# Designing a minibinder for a putative Se/S carrier protein

The target is a putative Se/S carrier protein-like domain-containing protein from Sporomusaceae, possibly just one domain of it. Its binding site combines a histidine-bearing helix with neighboring strands and loops.

Target sequence: MSEAKDRLISFASVHHAIKAEKLLTEAGVAVTALPTPREISISCGQCLLLAAKDQQQALAVLAQADVLWSKLYSRDQQQRVYELLSEYGRNL

Starting binder, 89 residues: QNEETEEIIEELLKDAKKEAKKLIKKYNEKGANVDYQNYEFYDKNNKLIGQFGLYFVPDEEEDEELEEEFFYELLDILRKLYYKLEKLQ

All structures and outcomes here are computed predictions, not laboratory measurements. Each variant is built from and compared with the reference, the best design so far. Residues are the binder's unless marked as the target's.

## 1. Positions 64 and 71

In helix 2, Glu64 grazes target Arg80, while Phe71 lies against target Leu34, Pro35 and Gln46. What does p.Glu64Asp + p.Phe71Ala do?

It is predicted to be harmful. Asp64 forms a salt bridge with target Arg38, but Ala71 reaches only target Pro35, and Tyr72 loses its hydrogen bond to the target backbone. The lost ring probably outweighs the new bridge.

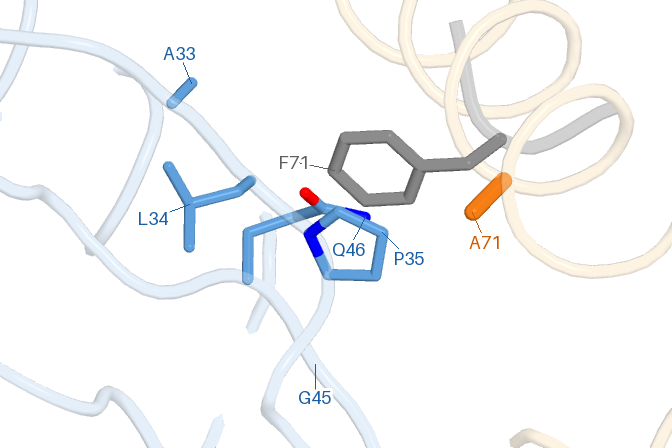
The change p.Phe71Ala near target Leu34, Pro35 and Gln46, with the old side chain gray, the new one orange and target residues blue. Each close-up shows one of several predicted models, with close polar atoms joined by dashes; some don't hold up in repeat predictions, and the text doesn't count them.

## 2. Positions 41 and 86

Phe41 in strand 1 touches target His15, and Glu86 in helix 2 forms a salt bridge with target Lys22. How does p.Phe41Leu + p.Glu86Tyr fare?

The variant is predicted to bind far worse. Leu41 only brushes the histidine, and Tyr86 meets the lysine without a complementary charge. Either loss could be responsible.

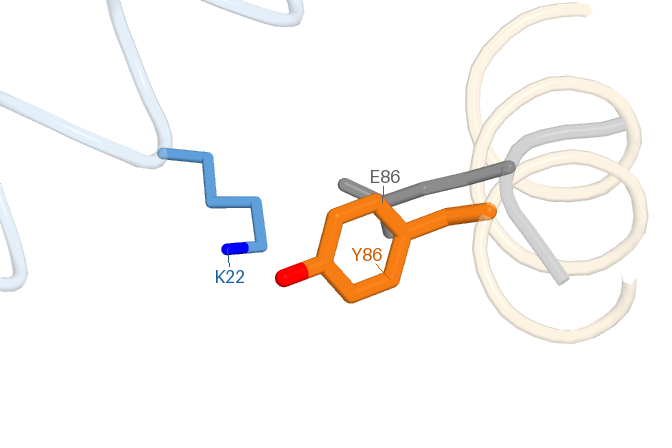
The change p.Glu86Tyr beside target Lys22.

## 3. Positions 78 and 86

Leu78 in helix 2 rests on target Val14, and Glu86 pairs with target Lys22. What follows from p.Leu78Val + p.Glu86Asp?

Affinity is expected to fall sharply, and the binder can no longer be placed reliably. Both side chains keep their character but shorten, so reach may matter.

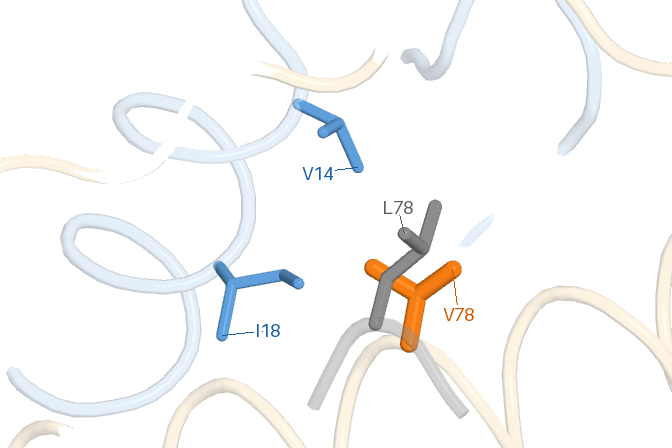
The change p.Leu78Val near target Val14 and Ile18.

## 4. Positions 56 and 83

Phe56 in strand 2 has no consistent target partner, while Tyr83 in helix 2 leans on target Lys22. What about p.Phe56Gln + p.Tyr83Asn?

The pair is predicted to be harmless, with no gain either. Gln56 also lacks a partner, and Asn83 hydrogen-bonds to the lysine, perhaps compensating for the ring. The reference stays.

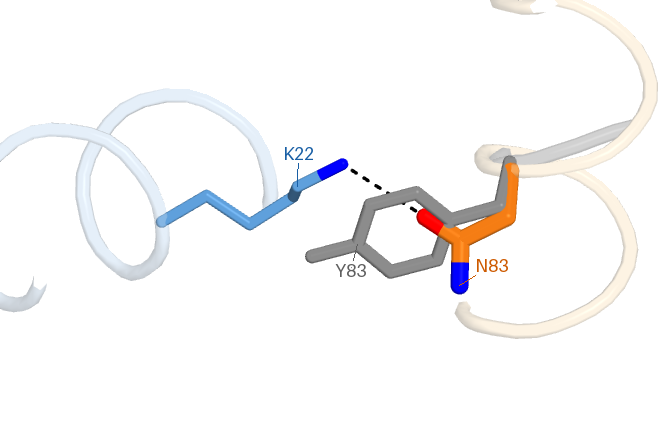
The change p.Tyr83Asn beside target Lys22.

## 5. Positions 71 and 72

Beside Phe71 and its patch around target Pro35, Tyr72 touches target Ala33 and hydrogen-bonds to its backbone. How does p.Phe71Leu + p.Tyr72Phe affect this part of helix 2?

It is expected to hurt badly. Leu71 retains only target Pro35, and Phe72, lacking a hydroxyl, loses the bond and shifts to target Leu34 and Pro35. Staying hydrophobic seems insufficient here.

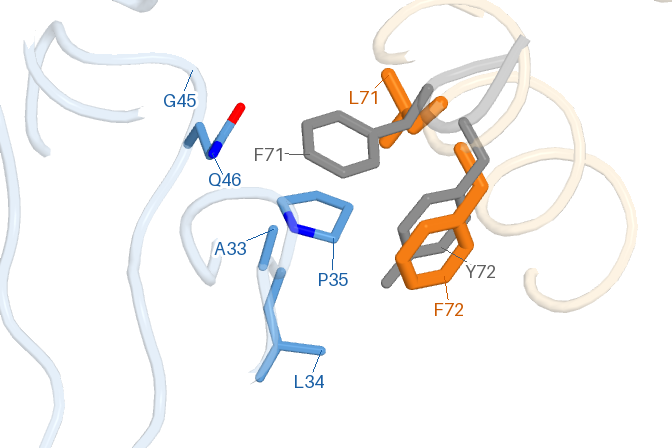
The changes p.Phe71Leu + p.Tyr72Phe near target Ala33, Leu34, Pro35 and Gln46.

## 6. Positions 71 and 78

Phe71 covers target Leu34 and Pro35, and Leu78 meets target Val14. What happens with p.Phe71Arg + p.Leu78Phe?

Much worse binding is predicted, with no trustworthy arrangement of the complex. Arginine brings charge to a largely nonpolar patch, and phenylalanine may crowd the valine.

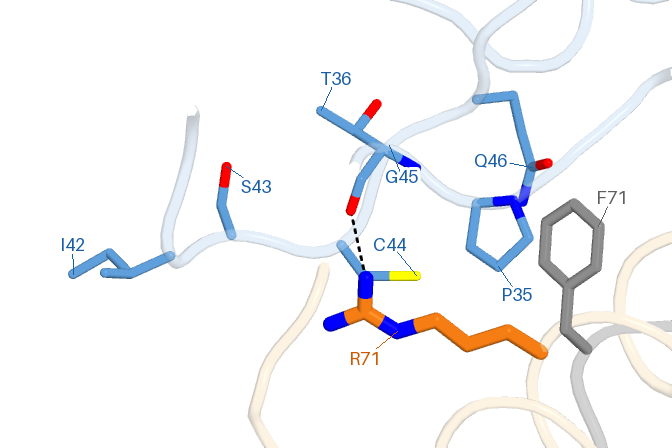
The change p.Phe71Arg near target Pro35, Cys44 and Gln46.

## 7. Positions 42 and 83

Tyr42 in strand 1 touches target His15 and His16, its backbone hydrogen-bonding to the former. Tyr83 contacts target Lys22. What comes of p.Tyr42Trp + p.Tyr83His?

This is predicted to be very harmful. Trp42 keeps the same contacts, while His83 loses the lysine. Since position 83 has tolerated asparagine, tryptophan's bulk is also a suspect, though the contacts do not show why.

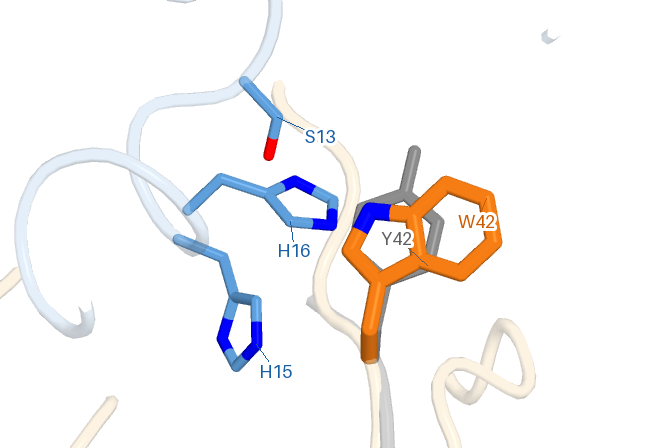
The change p.Tyr42Trp near target Ser13, His15 and His16.

## 8. Positions 78 and 79

Next to Leu78 and its partner, target Val14, Arg79 lies along target Ile18 and forms a salt bridge with target Glu21. What is the effect of p.Leu78Val + p.Arg79Gln?

It is expected to reduce affinity greatly, and the binder's placement becomes uncertain. Glutamine lacks the charge for the bridge, and valine again may fall short.

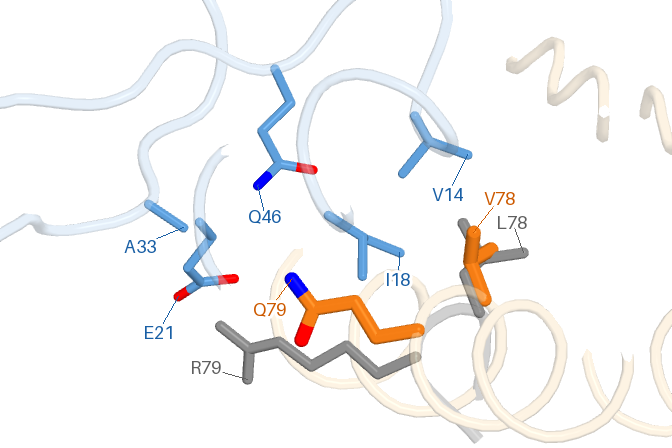
The changes p.Leu78Val + p.Arg79Gln, overlaid on the reference pose, near target Val14, Ile18 and Glu21.

## 9. Positions 37 and 75

Gln37 in strand 1 contacts target Cys44, and Leu75 in helix 2 sits against target Ile18 and Gln46. Where does p.Gln37Ile + p.Leu75Ala lead?

The variant is predicted to bind much worse, and no dependable binding mode emerges. Alanine could leave a central cavity, although Ile37 may share the blame.

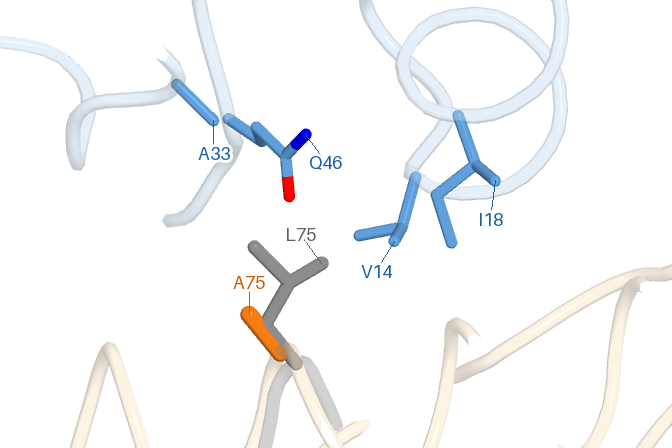
The change p.Leu75Ala near target Val14, Ile18 and Gln46.

## 10. Positions 68 and 82

In helix 2, Glu68 makes no lasting target contact, while Tyr82 nestles against target His15, Ile18 and Lys19. How does p.Glu68Tyr + p.Tyr82Phe fare?

It is expected to enhance affinity and becomes the reference. Tyr68 adds a contact with target Pro35, and Phe82 keeps its partners without the hydroxyl. Aromatic rings stack well on proline, a plausible source of the gain, though neither change is tested alone.

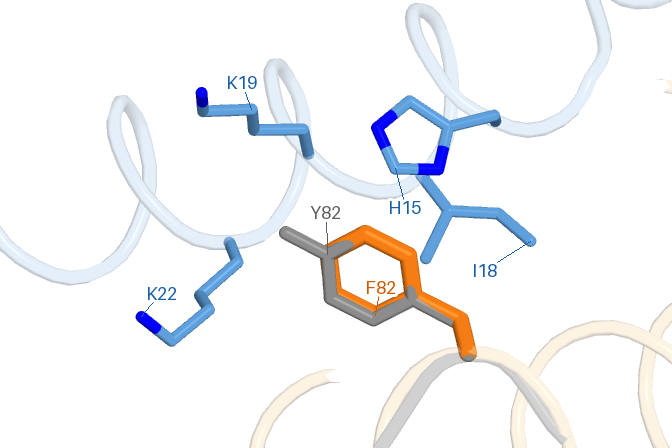
The change p.Tyr82Phe near target His15, Ile18 and Lys19.

## 11. Positions 40 and 79

The backbone of Glu40 in strand 1 hydrogen-bonds to target Ser13, and Arg79 engages target Ile18 and Glu21. What does p.Glu40Phe + p.Arg79Thr do?

It is expected to hurt severely. Phe40 loses the bond, Thr79 keeps only the isoleucine, and Glu86 parts from target Lys22. A new hydrogen bond from loop residue Asn46 to target His16 apparently cannot offset these losses.

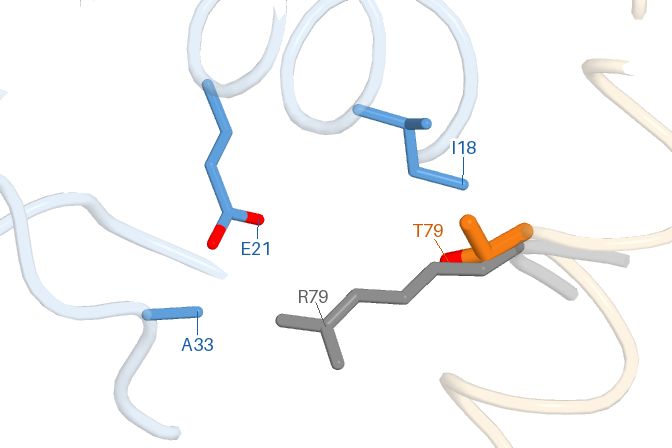
The change p.Arg79Thr near target Ile18 and Glu21.

## 12. Positions 41 and 62

Phe41 touches target His15. Loop residue Glu62, initially paired with target Arg38, has no regular partner in this reference. What about p.Phe41Met + p.Glu62Gln?

The prediction is worse binding. Met41 still meets the histidine, Gln62 skims the arginine, and Tyr72 no longer nestles against target Ala33. Flexible methionine may fit less snugly than a ring, but the contacts explain little.

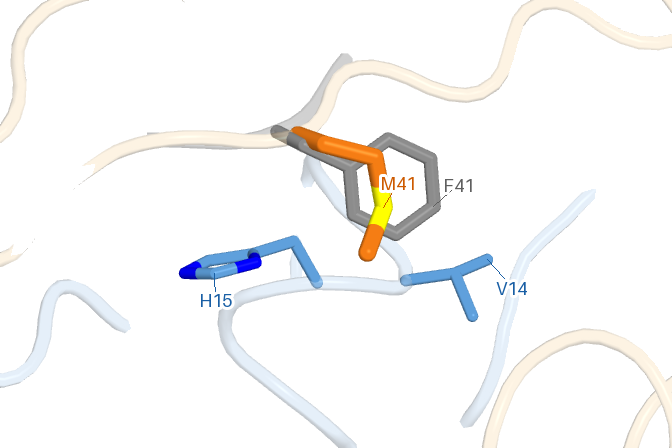
The change p.Phe41Met near target Val14 and His15.

## 13. Positions 72 and 82

Tyr72 bonds to the backbone of target Ala33, and Phe82 lies against target His15, Ile18 and Lys19. What follows from p.Tyr72Ile + p.Phe82Trp?

A steep drop in affinity is expected, with the binder's position unresolved. Isoleucine cannot supply the hydrogen bond, and tryptophan may be too large for its niche.

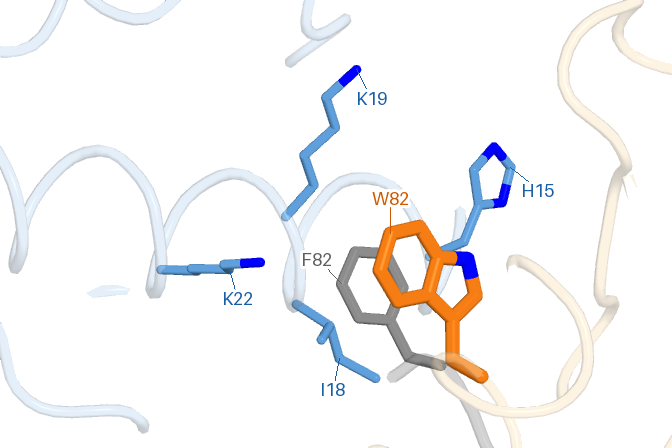
The change p.Phe82Trp near target His15, Ile18 and Lys19.

## 14. Positions 42 and 71

Tyr42 touches target His15 and His16, and Phe71 now spans target Ala33, Leu34, Pro35 and Gln46. What happens with p.Tyr42Leu + p.Phe71Tyr?

This is predicted to be strongly harmful. Leu42 loses target His16. Tyr71 gains hydrogen bonds to target Gln46 and the backbone of target Leu34, yet Asn46, Tyr72 and Leu75 all give up contacts. Accommodating the hydroxyl may unsettle the wider interface.

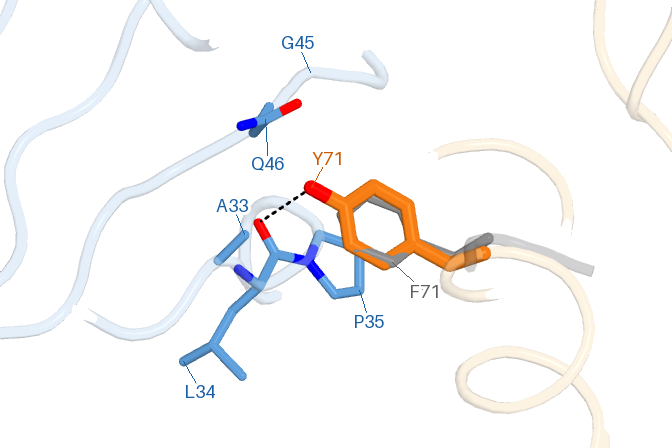
The change p.Phe71Tyr near target Ala33, Leu34, Pro35 and Gln46.

## 15. Positions 42 and 71 again

With Tyr42 on the target's histidines and Phe71 on its Pro35 patch, how does p.Tyr42His + p.Phe71Asn compare?

It is predicted to bind far worse, and the complex cannot be modelled with confidence. Smaller polar side chains probably cover these surfaces poorly.

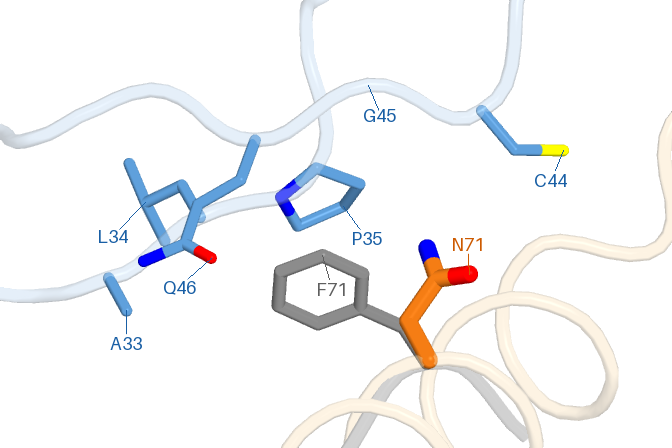
The change p.Phe71Asn, overlaid on the reference pose, near target Leu34, Pro35 and Gln46.

## 16. Positions 68 and 79

Tyr68 rests on target Pro35, and Arg79 reaches target Ile18 and Glu21. What comes of p.Tyr68Arg + p.Arg79Ser?

The pair is expected to reduce affinity drastically, leaving the binding geometry in doubt. The ring at 68 is gone, and serine likely offers neither the reach nor the charge that position 79 needs.

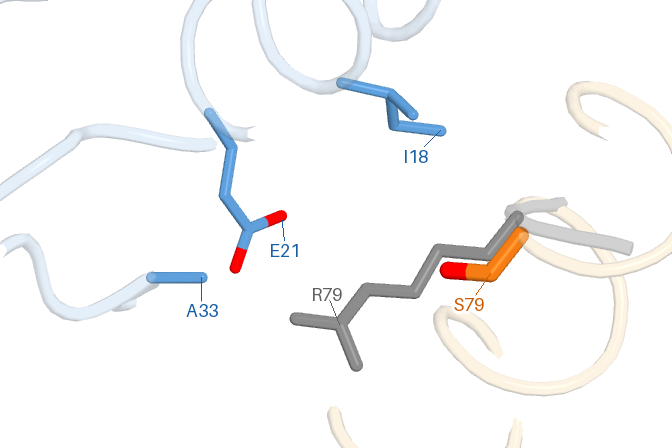
The change p.Arg79Ser, overlaid on the reference pose, near target Ile18 and Glu21.

## 17. Positions 42 and 58

Tyr42 contacts target His15 and His16, while Pro58 in strand 2 has no consistent partner. What does p.Tyr42Phe + p.Pro58Tyr do?

It is predicted to be helpful, and this variant becomes the reference. Phe42 preserves the contacts and backbone bond, and Tyr58 finds no regular partner, so the contacts leave the gain unexplained. Replacing proline might steady the strand.

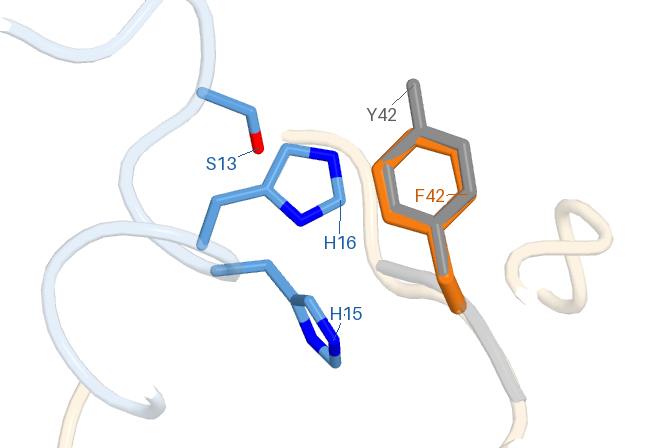
The change p.Tyr42Phe near target Ser13, His15 and His16.

## 18. Positions 62 and 78

Glu62 remains unpaired with the target, and Leu78 sits on target Val14. How does p.Glu62Ile + p.Leu78Asn fare?

It is expected to hurt greatly, and no reliable placement is found. Polar asparagine against nonpolar valine is the likelier cause.

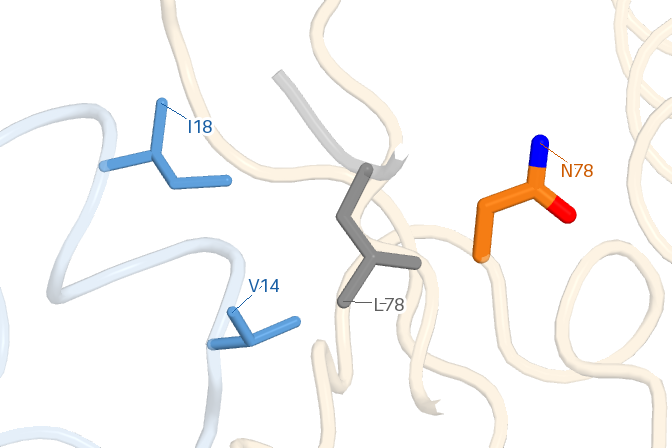
The change p.Leu78Asn, overlaid on the reference pose, near target Val14 and Ile18.

## What this target wants

The best design is variant 17, carrying p.Tyr42Phe + p.Pro58Tyr + p.Glu68Tyr + p.Tyr82Phe. It is predicted to bind better than the start, with a confidently modelled interface.

Final sequence: QNEETEEIIEELLKDAKKEAKKLIKKYNEKGANVDYQNYEFFDKNNKLIGQFGLYFVYDEEEDEELEYEFFYELLDILRKLFYKLEKLQ

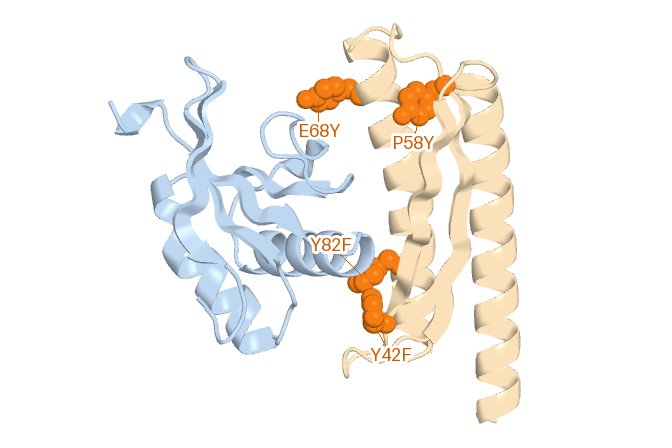
The final complex, with the target pale blue, the binder pale orange and side chains differing from the start as orange spheres.

Because changes come in pairs, preferences at single positions are inferences. Along helix 2, the predictions favor Tyr68 and Phe71 around target Pro35, with Tyr72 bonding to the backbone of target Ala33. They favor leucines at 75 and 78 against target Ile18 and Val14, and Phe82 beside target His15, Ile18 and Lys19. Long charged side chains, Arg79 and Glu86, complement target Glu21 and Lys22, while position 83 accepts tyrosine or asparagine.

On strand 1, they favor keeping the backbone bonds from positions 40 and 42 to target Ser13 and His15, with a phenyl ring at 42 against both target histidines. Tyr39 and loop residue Asn46 also contact the target but are untested.

The predictions argue against replacing Phe41 or Phe71, shrinking or polarizing the leucines, enlarging rings to tryptophan, and giving up the salt bridges of Arg79 and Glu86.